The target was the RNA polymerase sigma-24 subunit RpoE (ECF subfamily) from Eubacteriales.

Target sequence: MKSREEHIEGYFFNDIGSFEEIVLKYRQNSINFARRYIKDREICEDIAQEAFATVFVHRDKYNPDMSFKTWLFSIIHNKCVDYIRKNKELQSFSIEDEAIAGGLFERLDTKIVLEQEIGRLKPNYRAIIQMVEYEGMTICEAAKVLGISEVHARVLNFRARKKLQAQLVKGGFEYE

Starting minibinder: SVDEFVEETYGAAALEIYKEITGGERNFSIEQVILMAIVAKLMADGEFDNDDDDEAVAEVLNQ

Here is the predicted structure of the unmutated complex.
């Protein structure tokens, strides 16, 4: 069922050079995904590094029926959830400060406003938006990352989009 | 068709929400269709308008 490309990535885990290429390919995506859960960029970089180490150590357990990105993001999701559970103080931090410091796009007011409004959503809404809209993952893949049913992920994605849309309208955001 | 069933059973507003939830895909089991249609109906009736209702939505979907 999995594409030849996904199978090839699993094969390349046995070569240090191929693993370095995989790290280069997915490092920024991994940090971006962790940032939907955790404000502190250094913590997100640490989580991404730990996830790559986990992938390398457990490479013989990779299920080729699952895309590599889905497997990687599942590991990151679990590490982020564990981190948040251990650090209850982080549940009350201001998300809006992080959106300004996100560093994505300084020249486009539209993208800054969009990131601010995404930052006001609950973490599970931010995570599914990141996976589906920014990472190009299917809703089925996102469901596997989150550990929920496909129906639940479809409803979550619909609610996340409607909530974001409503926040943008309240803020007076319009495309030019 | 599934769309006709949803509209006749739950109304046009629920059908509109159902179509957004499915993304126009048709490869769902009968159980999945019924669950999404029920959730769409509840949303059309305003049952899940608040952010605090996410747990209630999860409960419906896990039944």
């Amino acid at each position: 069922m999995k594409s030849r490309e996904e199978h090839i990535e699993g094969y390349f885990f046995n070569d240090i050079g191929s693993f370095e290429e995989i790290v280069l390919k997915y490092r920024q995506n991994s940090i971006n995904f962790a940032r939907r859960y955790i404000k502190d960029r250094e913590i997100c970089e640490d989580i991404a590094q730990e996830a790559f180490a986990t992938v390398f150590v457990h490479r013989d357990k990779y299920n080729p029926d699952m895309s590599f990105k889905t497997w990687l993001f599942s590991i990151i999701h679990n590490k982020c959830v564990d981190y948040i559970r251990k650090n209850k103080e982080l549940q009350s931090f201001s998300i809006e400060d992080e959106a300004i410091a996100g560093g994505l796009f300084e020249r486009l007011d539209t993208k800054i406003v969009l990131e601010q409004e995404i930052g006001r959503l609950k973490p599970n809404y931010r995570a599914i938006i990141q996976m589906v809209e920014y990472e190009g993952m299917t809703i089925c893949e996102a469901a596997k990352v989150l550990g929920i049913s496909e129906v639940h992920a479809r409803v979550l994605n619909f609610r996340a989009r409607k909530k974001l849309q409503a926040q943008l309208v309240k803020g007076g955001f319009e495309y030019e | 068709s599934v769309d006709e069933f949803v509209e006749e059973t739950y109304g046009a507003a629920a059908l509109e929400i159902y179509k957004e939830i499915t993304g126009g895909e048709r490869n769902f089991s009968i159980e999945q269709v019924i669950l999404m249609a029920i959730v769409a109906k509840l949303m059309a009736d305003g049952e899940f308008d608040n952010d605090d209702d996410d747990e209630a939505v999860a409960e419906v979907l896990n039944q």

All structures and binding effects described here were predicted by computation, not measured.

The first mutant was T22V/A58E. Binder T22 made a backbone hydrogen bond to target R154, and A58 grazed target H152. Think of the pair as neutral for predicted binding; the starting sequence remained the working design. V22 kept the hydrogen bond, which needs no particular side chain. E58 leaned on H152 and binder L35 met target V151, but binder E25 lost its salt bridge to R154, so gains and losses may have cancelled.

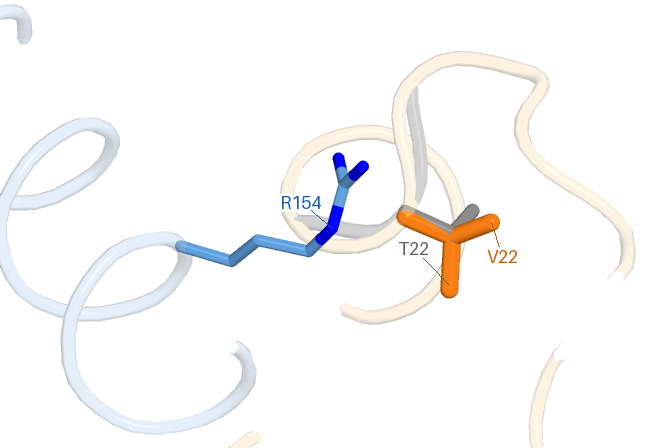
T22V beside target R154, with the old side chain in gray, the new one in orange and target residues in blue. These views use one predicted model apiece and draw its polar contacts as dashes; the text follows the consensus of the predictions, so the two can differ.

In E25A/D54S/A58T, binder E25 had formed a salt bridge with target R154, D54 had bonded to target Y125 and R159, and A58 had brushed target H152. Predicted affinity fell below that of the working design, which was kept. The mutant could not be placed reliably on the target. Removing carboxylates that paired with arginines was a plausible cause.

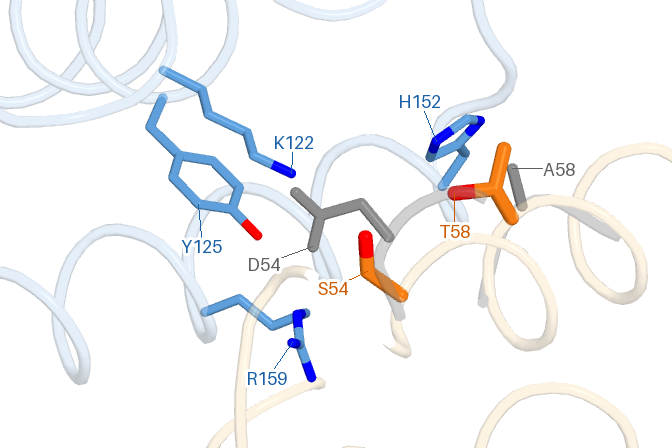
D54S and A58T near target K122, Y125, H152 and R159.

I17L/E20Y/D52F altered binder I17 and E20, which both rested against target F158, and D52, at the fringe of target K122. E20 also paired with target K162. The binder bearing these mutations underperformed the working design in the prediction and was dropped. Its position was uncertain, though tyrosine clearly could not reproduce the glutamate's salt bridge.

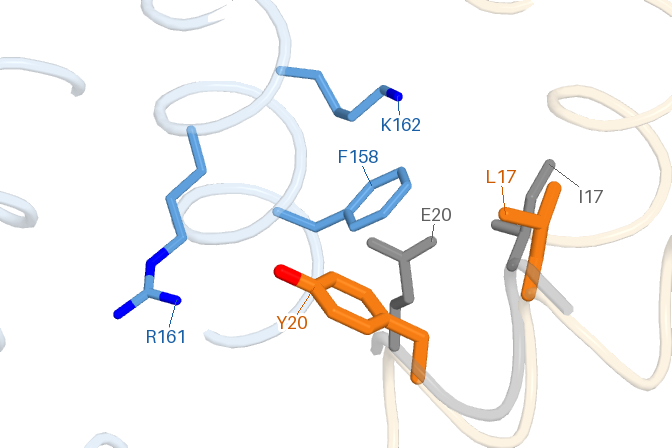
E20Y and I17L near target F158, R161 and K162.

Next came F28D/M43L/N50E/D52Y. Binder F28 lay against target R154, M43 covered target F158 and R159, N50 made a backbone hydrogen bond to R159, and D52 skimmed target K122. The set was a predicted downgrade and was discarded. No dependable complex emerged. Aspartate may have been a poor substitute for a ring lying along an arginine, but any of the mutations could have contributed.

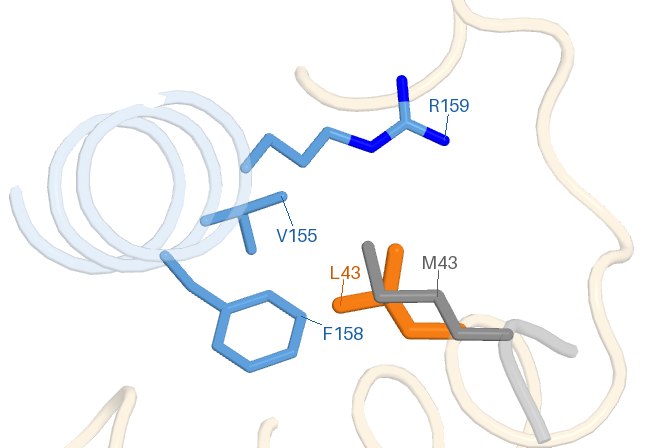
M43L near target V155, F158 and R159.

M36L/D51E/A58S changed binder M36, which touched target V151; D51, which hydrogen-bonded to target K122 through its backbone and paired with target K163; and A58, at the edge of target H152. Computed affinity stood below that of the working design, so nothing was retained. The binding mode was unresolved, leaving no contacts to explain why such conservative substitutions cost anything.

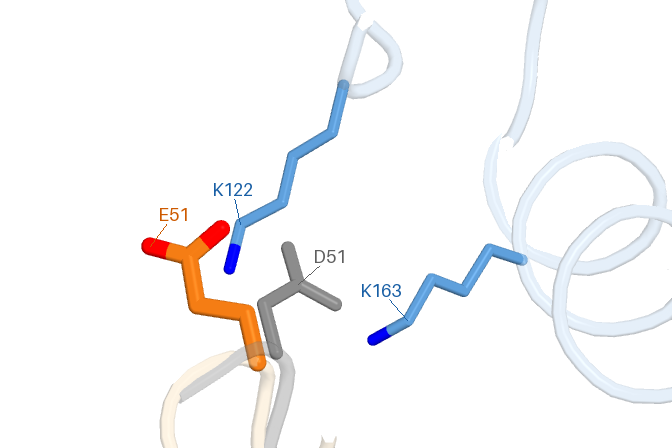
D51E near target K122 and K163.

E25D/V57F involved binder E25, salt-bridged to target R154 but close to the like charge of target E150, and V57, which lay against target R159. This mutant was predicted to outperform the working design and replaced it. D25 kept both charged neighbors, while F57 found no steady partner. Binder L35 gained target V151 and F48 gained target V155 and R159, although I21 lost V155. The benefit may therefore have come indirectly, through altered packing.

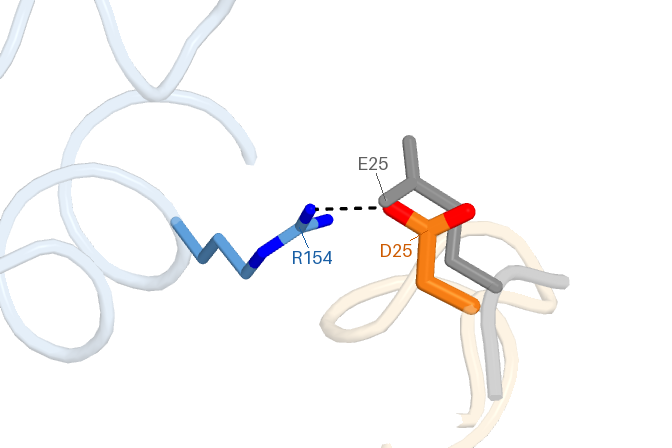
E25D beside target R154.

In M43I/N50D/D53F/V60D, binder M43 had covered target F158 and R159, and N50 had made its backbone bond to R159. Neither D53 nor V60 had a steady target contact. The combination was a large upgrade to predicted binding and became the working design.

The binder shifted on the target. I43 kept F158, and D50 formed salt bridges with target R159 and K163. F53 settled against target H152, V155, L156 and R159, while D60 touched target I148 and hydrogen-bonded to S149 and H152. Binder F57 now reached target V151, H152 and V155, though F48 lost some packing. The gain probably reflected matching chemistry, with a ring on a largely nonpolar patch and carboxylates beside positive charges and hydrogen-bond donors, but no single mutation could be credited.

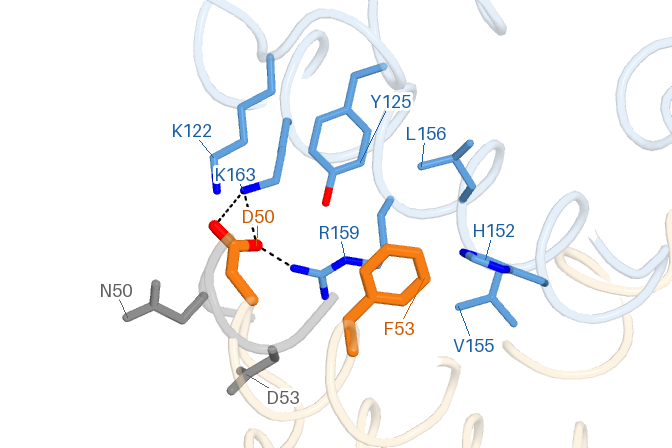
D53F and N50D among target K122, Y125, H152, V155, L156, R159 and K163.

D25E/Q32N/L61A changed binder D25, paired with target R154; Q32, resting on target V151; and L61, just within reach of target H152. Predicted affinity slipped below that of the working design, and the mutant was set aside. Each new residue kept essentially the same partners, so the contacts did not explain the decline.

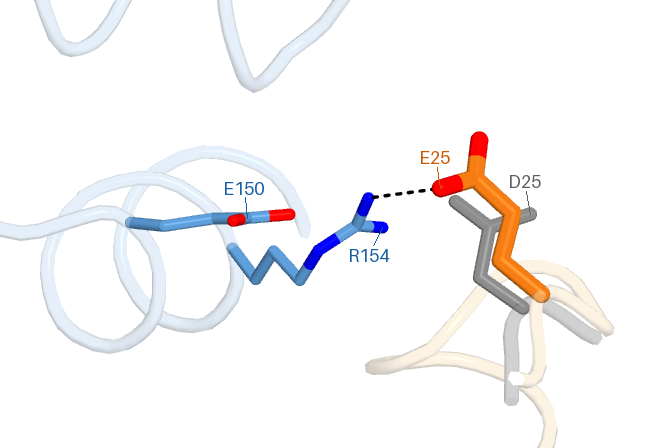
D25E near target E150 and R154.

For L35E/F57V/L61A, binder L35 had touched target V151, F57 had spanned target V151, H152 and V155, and L61 had grazed H152. The binder bearing them outperformed the working design in the model and took its place. E35 still touched V151, V57 lay against target I148 and H152, and A61 skimmed target L146 through I148. Binder F48 regained packing with target V155 and R159, and D51 paired with target K122, while F53 lost R159. Smaller side chains may have let the last helix settle differently, although L61A had also appeared in the preceding, unsuccessful mutant.

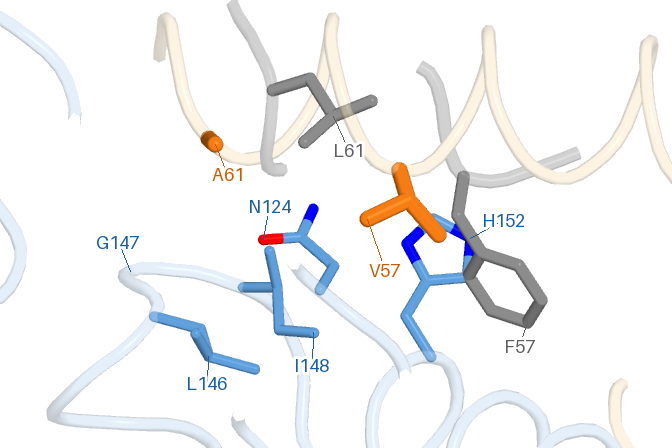
F57V and L61A near target N124, L146, G147, I148 and H152, with the old binder laid onto the new pose.

I21D/Q32V/F48Q replaced binder I21, which lay against target R154 and F158; Q32, against target V151; and F48, against target V155 and R159. It was a severe downgrade to predicted binding and was rejected. No trustworthy placement was found. Polar groups at 21 and 48 would probably have been costly to bury where hydrophobic side chains had sat.

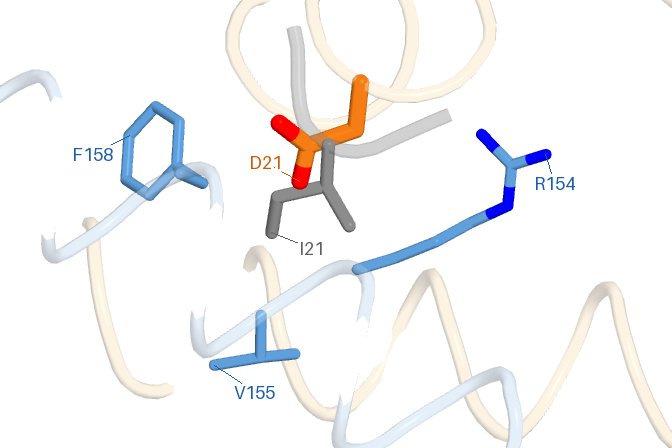
I21D near target R154, V155 and F158, with the mutant laid onto the earlier design's pose.

In I17M/D50Q/F53Y/D60T, binder I17 had touched target F158, D50 had paired with target R159 and K163, F53 had covered target H152, V155 and L156, and D60 had hydrogen-bonded to target S149 and H152. Expected affinity stood far below that of the working design, which stayed. The complex was too uncertain to inspect. Losing the carboxylates, or bringing a hydroxyl onto the nonpolar patch, could have been responsible.

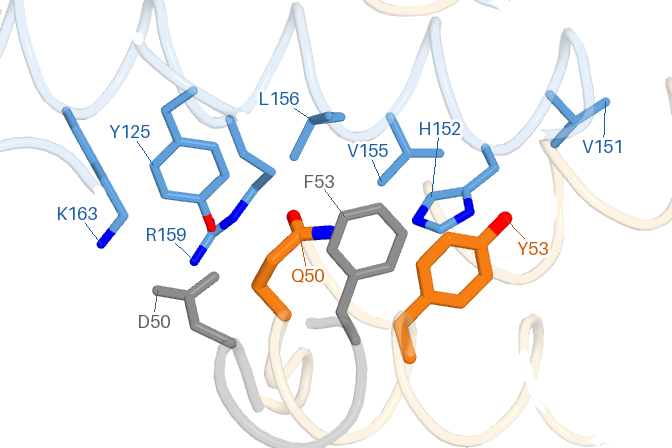
F53Y and D50Q among target Y125, V151, H152, V155, L156, R159 and K163.

E16K/R26D/V39F changed binder E16 and R26, neither in steady contact with the target, and V39, which touched target V155. This mutant was predicted to outperform the working design and was carried forward. K16 and D26 also lacked steady partners, whereas F39 spread over target V151, H152 and V155, and binder I21 regained V155. Broader hydrophobic coverage was one possible reason, but the charge reversals could also have acted through the binder's fold or longer-range electrostatics.

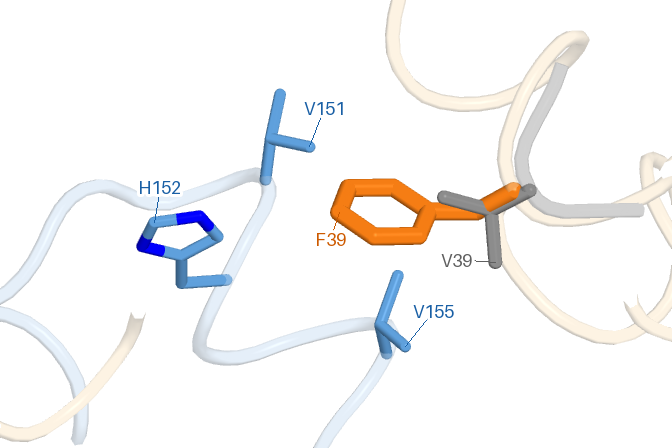
V39F beside target V151, H152 and V155.

F28M/I43A altered binder F28, lying along target R154, and I43, against target F158. The pair was a large predicted downgrade and was not kept. The model could not settle on a bound arrangement. Both replacements were nonpolar, suggesting that size and shape mattered too: methionine lacks a flat ring, and alanine has little reach.

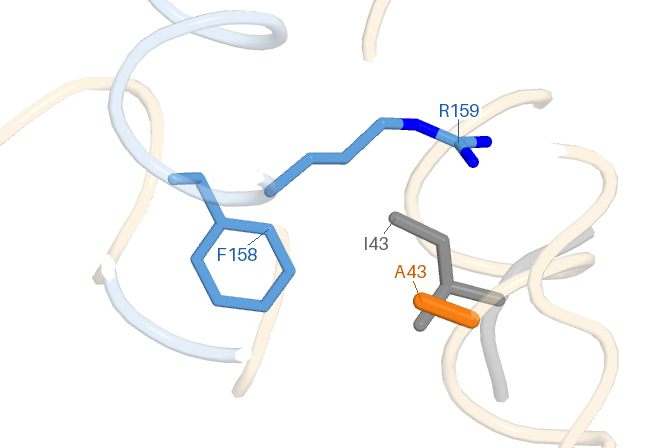
I43A near target F158 and R159.

In D25E/I34R/F39V, binder D25 had paired with target R154, I34 had no steady target contact, and F39 had covered target V151, H152 and V155. Predicted affinity stood about level with that of the working design, which was retained. E25 kept the salt bridge but lay near target E150, R34 found no partner, and V39 held only V155. Unless the other mutations compensated, the ring at 39 was dispensable, a caution against crediting it with the earlier gain.

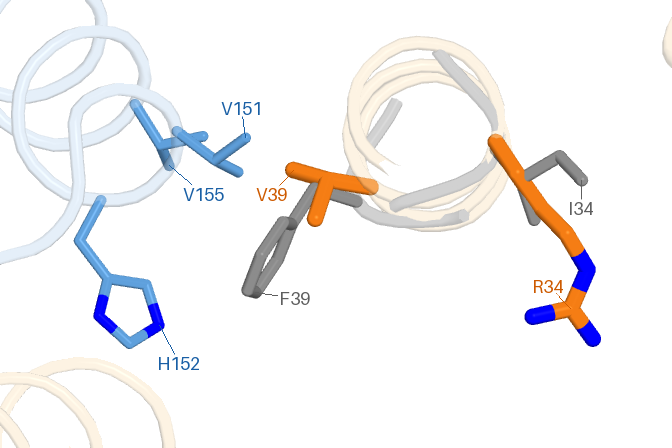
F39V and I34R near target V151, H152 and V155.

E35N/D50N/A56L changed binder E35, against target V151; D50, salt-bridged to target R159 and K163; and A56, at the margin of target H152. The binder bearing them fell far short of the working design in predicted binding and was discarded. N50 kept only a hydrogen bond to R159, while N35 and L56 merely brushed their neighbors. Binder F53 gained R159, but V57 lost H152. Since asparagine resembles aspartate in shape, the missing charge at 50 was a likely contributor.

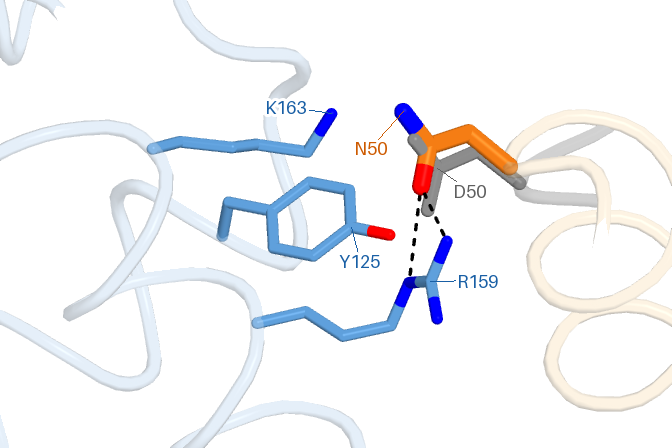
D50N near target Y125, R159 and K163.

For Q32I/F48W/F53V, binder Q32 had rested on target V151, F48 on target V155 and R159, and F53 on target H152, V155 and L156. This set was a steep downgrade to computed binding and was dropped. Its docking was unreliable. Valine may have underfilled the space at 53, tryptophan may have crowded 48, or a branched residue may have fitted poorly at 32.

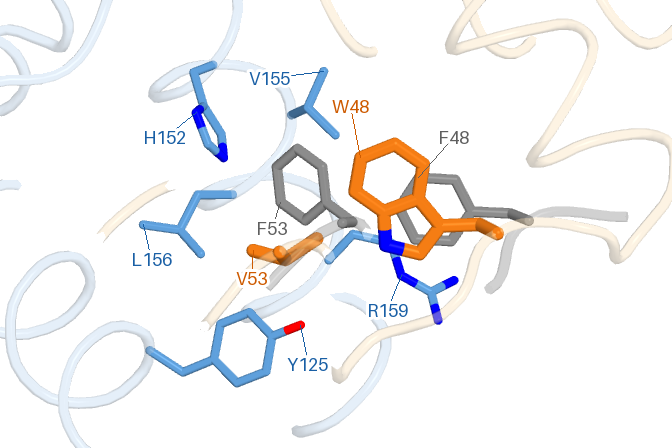
F53V and F48W among target Y125, H152, V155, L156 and R159.

D25N/D50F/V57A replaced binder D25, paired with target R154; D50, paired with target R159 and K163; and V57, against target I148 and H152. Predicted affinity stood far below that of the working design, which remained. N25 only grazed R154, F50 lay against R159 without a salt bridge, and A57 just reached target N124. Binder D60 also lost its hold on I148 and the backbone of target S149. Lost charge pairing and a loosened last helix probably both contributed.

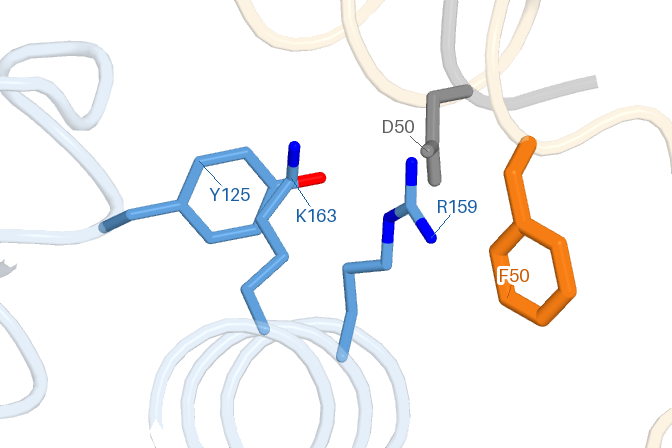
D50F near target Y125, R159 and K163.

In E20L/I43R/D54W, binder E20 and I43 had both touched target F158, E20 had paired with target K162, and D54 had bonded to target K122 and Y125. The mutant was predicted to underperform the working design badly and was rejected. No credible complex was obtained. Removing acids and adding an arginine would be expected to clash with this positively charged surface.

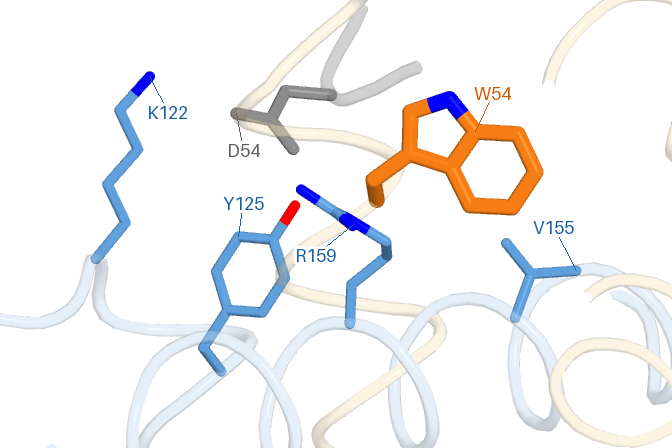
D54W near target K122, Y125, V155 and R159, with the mutant laid onto the earlier design's pose.

The best design overall carried E16K/E25D/R26D/L35E/V39F/M43I/N50D/D53F/V60D/L61A, with position 57 restored to valine. It was predicted to bind far better than the starting minibinder, with a confidently modelled interface.

Final sequence: SVDEFVEETYGAAALKIYKEITGGDDNFSIEQVIEMAIFAKLIADGEFDDDDFDEAVAEDANQ

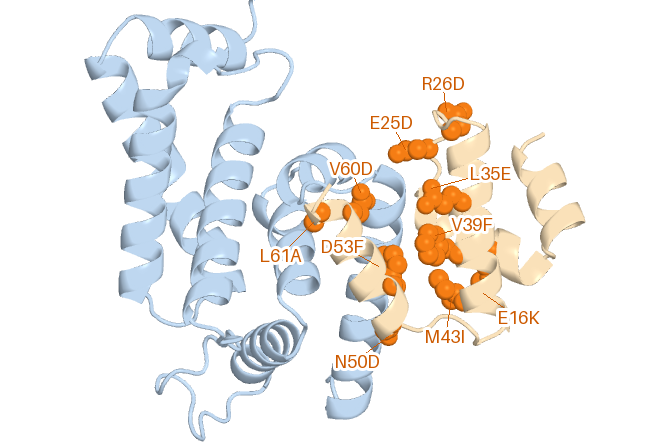
The whole final complex, with the target in pale blue, the binder in pale orange and side chains that differ from the start as orange spheres.

The predictions favored a binder that covered the target's helical surface at V151, H152, V155, L156 and F158 with well-fitted hydrophobic side chains. Binder I17, I21 and I43 met target F158, F48 and F53 met target V155 and its neighbors, and F28 lay along target R154. Binder Q32, E35 and M36 bordered target V151. Position 39 appeared to accept valine or phenylalanine, and valine sufficed at 57.

Around that core, the predictions favored acids. Binder E20 paired with target K162, aspartate or glutamate at 25 with target R154, D50 with target R159 and K163, and D51 and D54 with target K122. Binder D54 also hydrogen-bonded to target Y125, and D60 to target S149 and H152. The changes to avoid were neutralizing these acids, putting polar or charged groups in the core, and markedly resizing the side chains at 43, 48 or 53. Because mutations were always tested together, these preferences were better supported as a pattern than at any single position.